# Mutating a minibinder against MraZ

The binder covers a surface of MraZ, a transcriptional regulator from Gammaproteobacteria, made mostly of strands and loops. It includes an exposed strand edge, several nonpolar side chains and a cluster of basic residues.

Target sequence: MFRGISKLSLDAKGRFAVPTRYREGLAAQCEGNLILTVSADAPCLAIYPLPVWLEIERQLDALPGTHRKATRIKRLLIGHATELTLDASGRLLVPPELRDYAGLDKGAVLVGQGKKFELWDESAWDAAMYGEEDDGDEGEGPEALEQIAL

Starting binder, 92 residues: SDKRFEKIRDKYFKEMGDDGIEILKKGLNGEKATKTFIDDDGDEVEVEVFPDEDDPEEKSSTFIFENEKKNEAYHFSMPQDEIKKQLDKLLQ

The two are predicted to dock like this:
């Protein structure tokens, strides 16, 4: 269960250091093997431990091939999926195409999201969290969200 | 911007004092080292240096500064000439 928000920087090649507090869990859960892809609903990247991703991928692959939403989501998530491995120094490399997709330059934010992480450009994160009030996403949340006592 | 991160880097090396000179020399020599220091806010910061084995022809060293209390991990890849510049600043 990954929690917390971390401020990071990328080097010129697109590498960043995974915070030390997460490394034990990643070693135990996936031996440092991860999948990097895009987020379907935010201008950020998503990072999954490989076993978590394989289950998501299995579910996506089982969707009807004629369903337009299913085809779009598969193209987006699986099409952008890249295998990553923590190096000996605990770093991950973000490919240029995915850096461009998320607008990543030097400042980044890593967000623990339960079974996965999100990787945001710092400015995009600040805009998403501290921009003007977002009344456009009012009303219809998922039913599962309504069951959670926040 | 690049200037904000350069300021963060320069601040950390200055706060380390003599340990900053030592770890920069390790980076210049392509050696690994880890040190811990207390920053100006009173937080414990760990710095790790190691050569960039992915690109040995570039002869860069990586410096990672991690502050667990603030959930910050800043990564700086520094070529030899940049390490020398930082050393020169500290030795003045």
């Amino acid at each position: 269960m990954f929690r917390g928000i971390s401020k990071l920087s990328l080097d010129a090649k697109g590498r960043f250091a995974v915070p030390t507090r997460y490394r034990e869990g990643l070693a135990a859960q996936c031996e440092g093997n991860l999948i990097l892809t895009v987020s379907a609903d935010a201008p950020c990247l998503a990072i999954y431990p490989l076993p978590v991703w394989l289950e998501i991928e299995r579910q996506l692959d089982a969707l009807p091939g004629t369903h337009r939403k299913a085809t779009r989501i598969k193209r987006l998530l699986i099409g952008h999926a890249t295998e990553l491995t923590l190096d000996a120094s605990g770093r991950l490399l973000v490919p240029p195409e995915l850096r461009d997709y998320a607008g990543l330059d030097k400042g980044a934010v890593l967000v623990g999201q339960g079974k996965k992480f999100e990787l945001w450009d710092e400015s995009a994160w600040d805009a998403a969290m501290y921009g003007e009030e977002d009344d456009g996403d009012e009303g219809e949340g998922p039913e599962a969200l309504e069951q959670i006592a926040l | 911007s690049d200037k904000r991160f350069e300021k963060i880097r320069d601040k950390y090396f200055k706060e380390m004092g003599d340990d900053g000179i030592e770890i920069l020399k390790k980076g210049l020599n392509g050696e690994k080292a880890t040190k811990t220091f207390i920053d100006d806010d009173g937080d414990e910061v760990e710095v790790e240096v190691f050569p960039d084995e992915d690109d040995p022809e570039e002869k860069s060293s990586t410096f990672i500064f991690e502050n667990e209390k603030k959930n910050e991990a800043y990564h700086f890849s520094m070529p030899q000439d940049e390490i020398k510049k930082q050393l020169d600043k500290l030795l003045q």

All structures and binding effects here are computed by a model, and none is measured. Each mutant is compared with the reference, the best design up to that point. Mutations are always in the binder.

## H75F

H75, on the binder's fourth strand, lies against target D11, R15 and R91 and hydrogen-bonds to S9, R91 and the R15 backbone. The mutation brings a predicted loss. Phenylalanine adds contact with target F16 and A17 but drops the bonds to R15 and R91, so this site probably prefers a polar group.

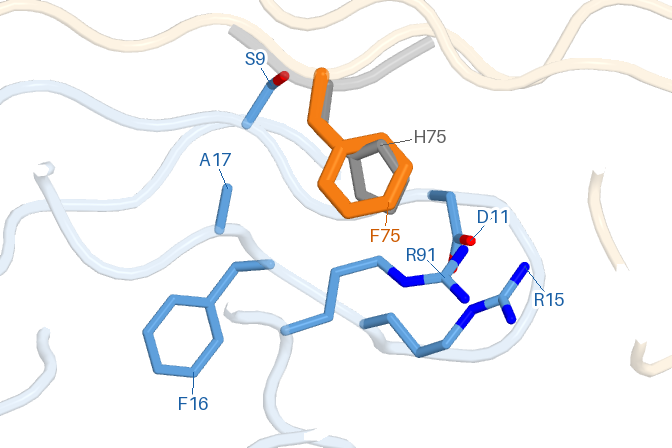
H75F beside target D11, R15 and R91, with the old side chain gray, the new one orange and target residues blue. In every panel, a dashed line is a polar contact in that particular model; the text follows the consensus of the predictions, so the two can differ.

## R4W

R4, in the first helix, forms a salt bridge with target E122. With tryptophan here, the design is far less likely to bind, by the model. The ring only grazes E122, and losing the charge pair is the likely cause.

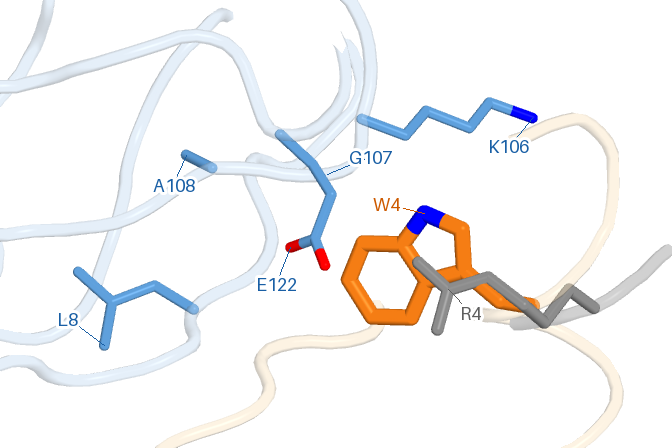
R4W with target K106, G107 and E122.

## A73V

A73, on the fourth strand, pairs its backbone with target K7. Valine gives a predicted gain, and this mutant becomes the reference. V73 pairs with both K7 and S9 and nestles against target L8, A17 and P19. Elsewhere, binder I64 reaches R91, while binder D52 loses its salt bridge to R15. Valine suits strands and probably fills nonpolar space that alanine leaves empty.

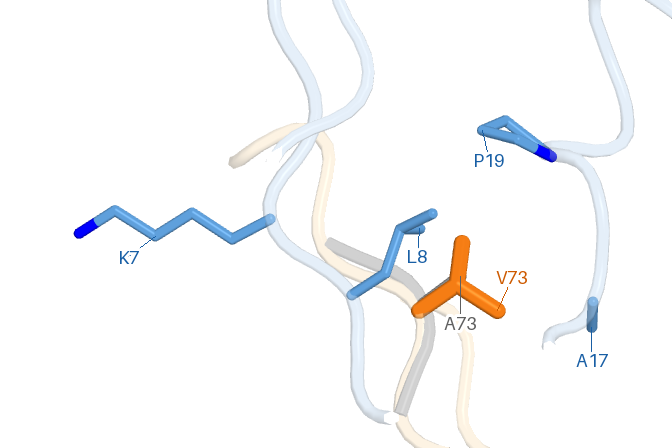
A73V among target K7, L8, A17 and P19.

## D2E

D2, in the first helix, only brushes target K106 in the reference. Predicted binding is essentially unchanged, so the mutation is not kept. Glutamate makes the same marginal contact despite its longer reach.

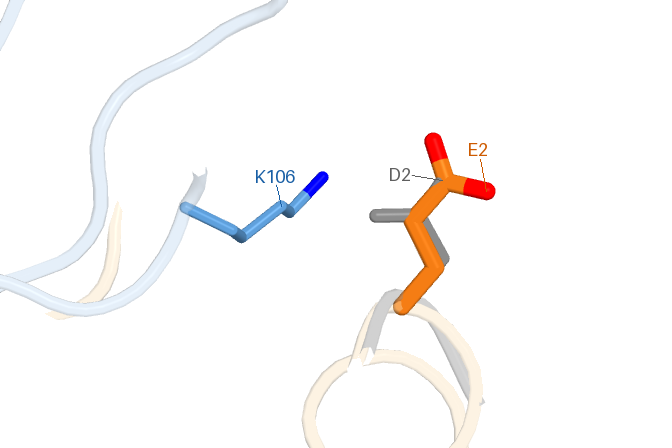
D2E near target K106.

## F50V

F50, on the second strand, rests on target S89 and R91. The model finds this mutant about as likely to bind as the reference, which stays. Valine hardly reaches either residue, and binder H75 loses its bond to R91. Other contacts may compensate: binder E48 bonds to S89, and the D52 bridge to R15 returns.

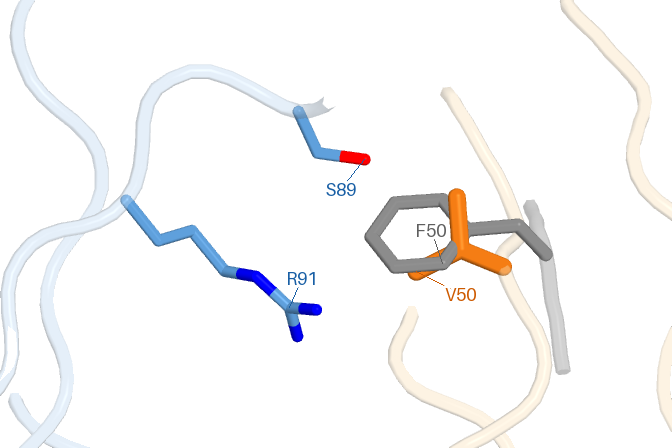
F50V beside target S89 and R91.

## T62Y

T62, on the third strand, hydrogen-bonds to target R91. Tyrosine yields neither a predicted gain nor a loss and is set aside. It bonds to S89 and lies against S89 and R91, while binder F50 loses contact with R91. This looks like an even exchange, although the D52 bridge to R15 also returns.

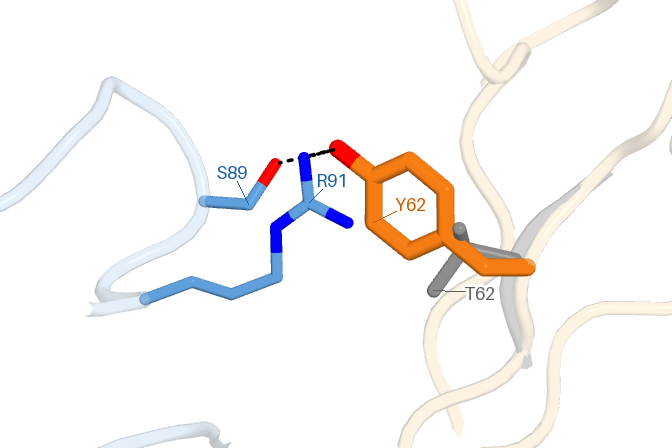
T62Y with target S89 and R91.

## I64V

I64, also on the third strand, sits against target A17 and R91. By the model, the chance of binding holds steady, and isoleucine is retained. The shorter valine keeps only a faint contact with A17, suggesting that this packing contributes little.

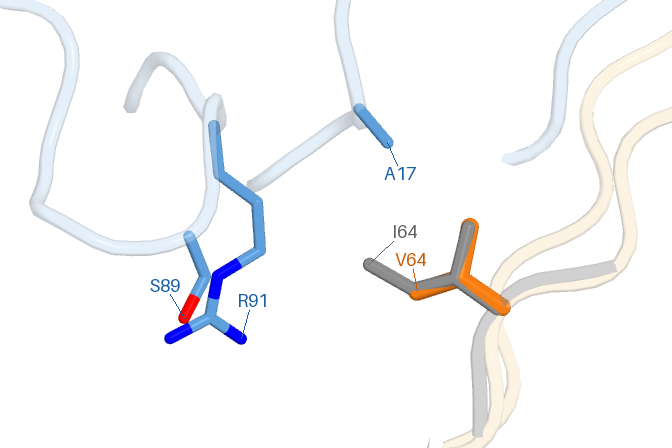
I64V near target A17, S89 and R91.

## N71V

N71, on the fourth strand, pairs its backbone with target K7, touches S6 and R21, and hydrogen-bonds to R21. The result is a large predicted loss. The model cannot place this mutant on the target with confidence, so its contacts are unknown. Valine has no side-chain amide for hydrogen bonding, which may be what this position needs.

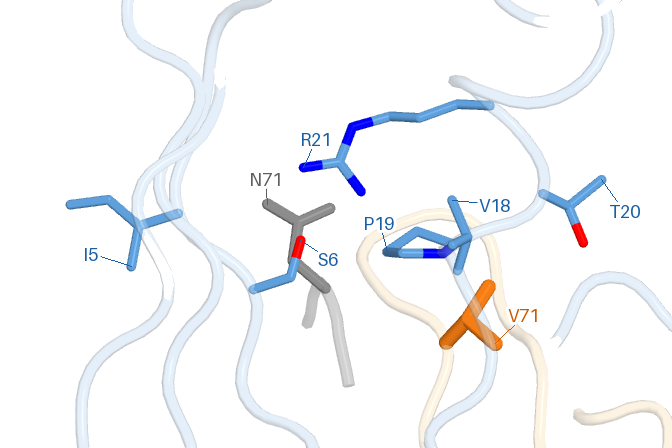
N71V laid onto the reference's pose, near target S6, T20 and R21.

## T62D

The reference still has T62, with its hydrogen bond to target R91. Aspartate makes the design more likely to bind, by the model, and joins A73V in the new reference. D62 forms salt bridges with both R15 and R91, while binder D52 now bridges to K13 and R15. Matching this basic cluster with a negative charge, which neither threonine nor tyrosine offers, apparently outweighs repulsion from nearby target D11.

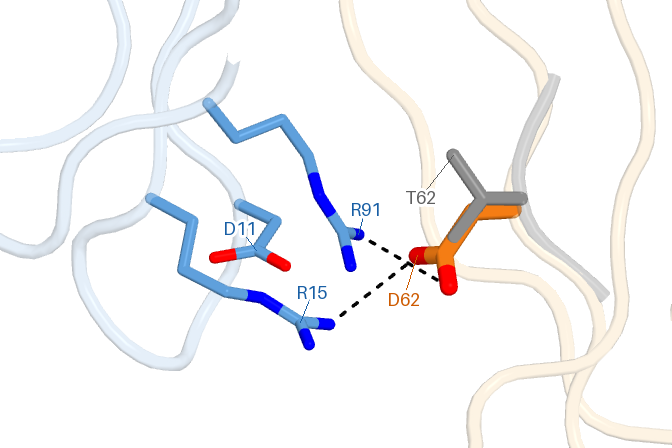
T62D among target D11, R15 and R91.

## V73Q

V73 pairs with the target strand at K7 and S9 and contacts L8, A17 and P19. Glutamine causes a large predicted loss. The backbone pairing survives, but contact with P19 goes, and binder Y74 comes away from L8 and S9. A long polar side chain probably fits poorly in this nonpolar patch.

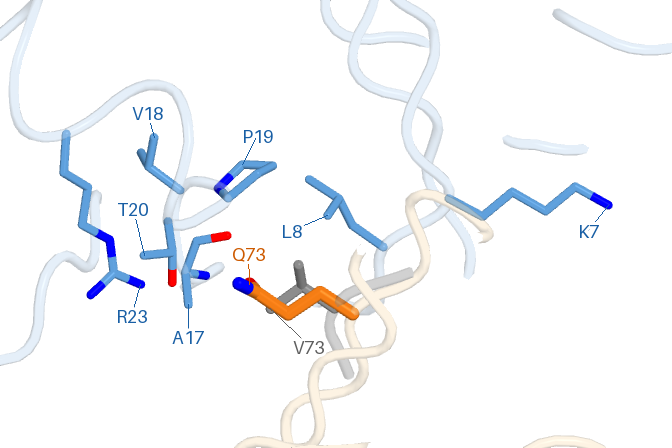
V73Q with target L8, A17 and P19.

## Y74D

Y74, next along the fourth strand, lies over target L8 and S9. This mutant is less likely to bind, by the model. Aspartate hydrogen-bonds to S9 but gives up the ring's packing. In the binder's first helix, F5 leaves S9, and R4 loses E122 and sits near the like-charged K106. The tyrosine may therefore help position that helix.

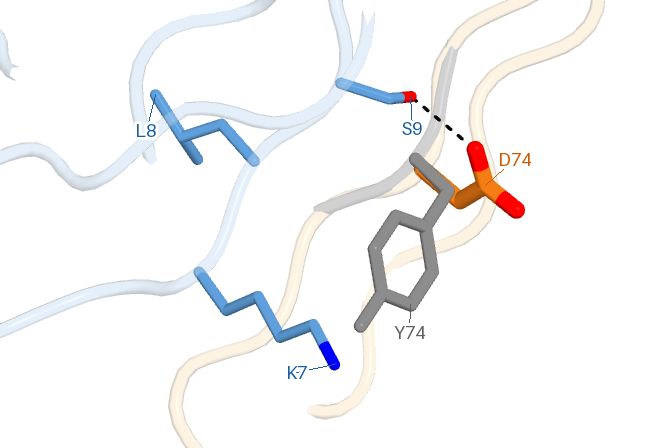
Y74D beside target K7, L8 and S9.

## D54E

D54, in a binder loop, forms a salt bridge with target R15. The change is neutral for predicted binding and is not carried forward. Glutamate makes the same bridge, so side-chain length seems to matter little here.

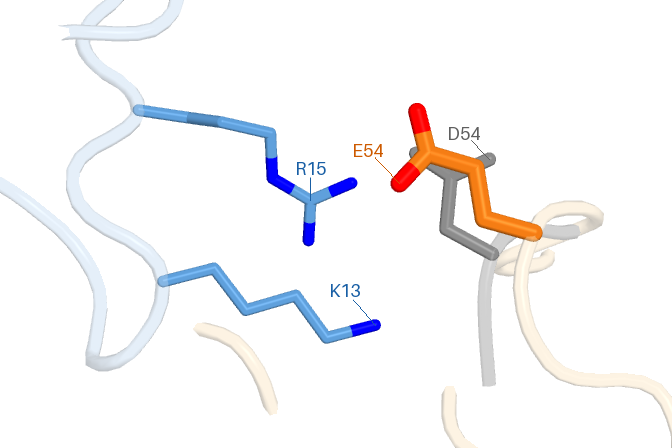
D54E near target K13 and R15.

## D39T

D39, on the first strand, has no consistent contact with the target. The model sees no real change in the likelihood of binding, and the reference stands. Threonine makes no lasting contact either, as fits a position outside the interface.

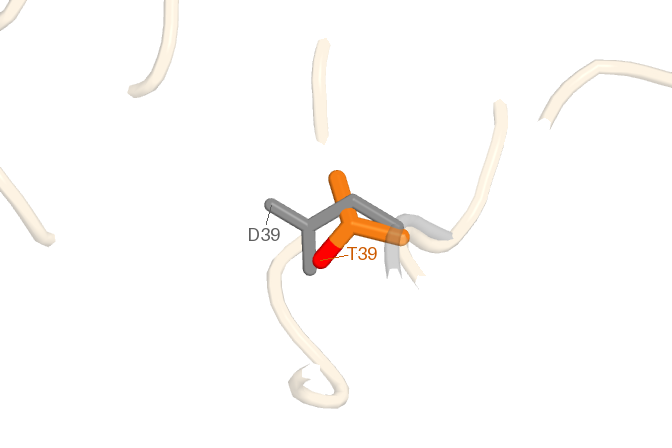
D39T, with no target residue close enough to draw.

## V73W

V73 again starts from its seat against target L8, A17 and P19. A predicted loss follows. Tryptophan keeps the backbone pairing and touches L8 and P19, but not A17. Binder E66 loses part of its hold on T20, and N71 no longer lies against R21. The ring is probably too bulky, so size appears to matter here as well as polarity.

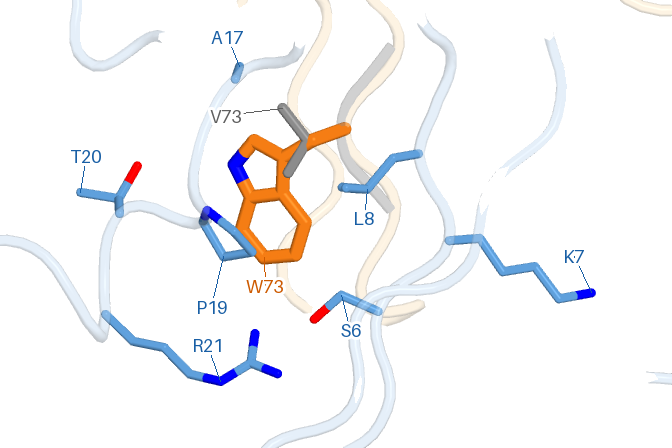
V73W among target L8, A17, P19, T20 and R21.

## E66N

E66, on the third strand, contacts target P19 and T20 and hydrogen-bonds to both the side chain and backbone of T20. Asparagine leaves the design less likely to bind, by the model. It keeps the side-chain bond but loses the backbone bond and the packing. Being shorter and uncharged, it probably cannot engage the start of this target helix as glutamate does.

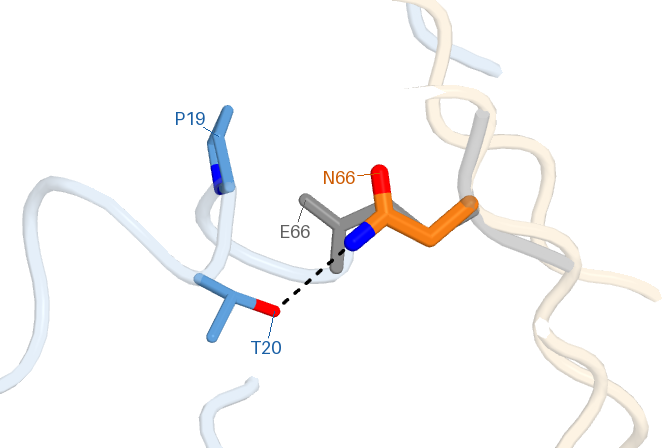
E66N with target P19 and T20.

## H75N

H75 still sits among target D11, R15 and R91, bonding to S9, R91 and the R15 backbone. Predicted binding stays about level, so histidine remains. Asparagine loses R91 but bonds to D11 and keeps the bonds to S9 and the R15 backbone. Since phenylalanine lacks that R15 bond, a hydrogen-bonding side chain seems more useful here than a ring.

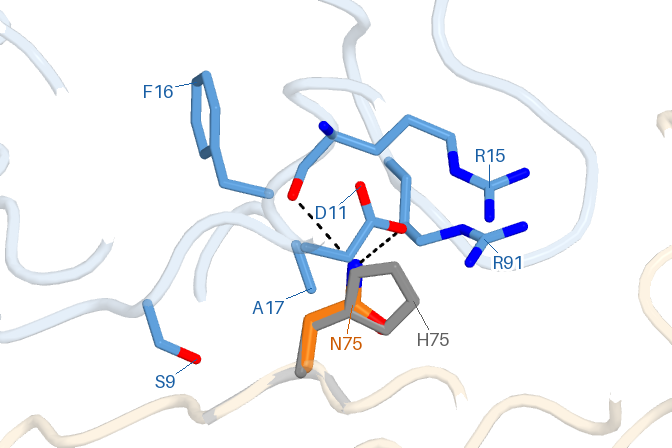
H75N beside target S9, D11, R15 and R91.

## The resulting design

The best design is A73V/T62D. By the model, it is far more likely to bind than the starting binder, and its interface is predicted with confidence.

Final sequence: SDKRFEKIRDKYFKEMGDDGIEILKKGLNGEKATKTFIDDDGDEVEVEVFPDEDDPEEKSSDFIFENEKKNEVYHFSMPQDEIKKQLDKLLQ

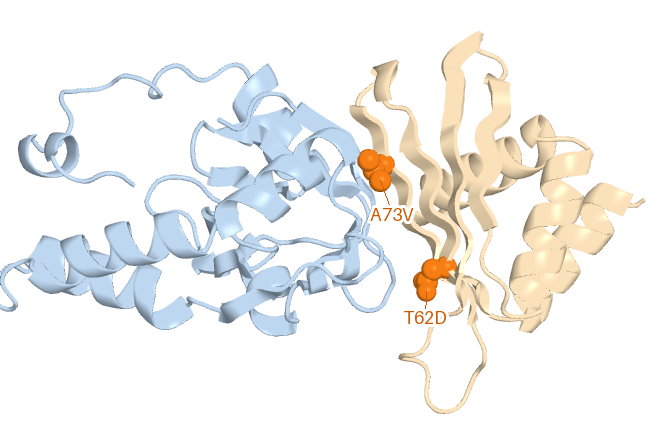
The whole complex, with the target pale blue, the binder pale orange and the A73V/T62D side chains as orange spheres.

## What MraZ wants from a binder

The predictions favor a strand that pairs with target K7 and S9. On it, binder position 73 does best with compact, nonpolar valine against L8, A17 and P19. N71 bonds to R21, Y74 covers L8 and S9, and position 75 suits histidine or asparagine near the R15 backbone.

Around that strand, they favor aspartate at binder position 62 facing R15 and R91, arginine at 4 facing E122, and glutamate at 66 reaching T20. Positions 2, 39, 50, 54 and 64 tolerate the single substitution tried at each.

The model disfavors long polar or very bulky residues at 73, replacing the polar groups at 4, 71 or 75 with hydrophobic ones, and shortening 66 to asparagine or 74 to aspartate.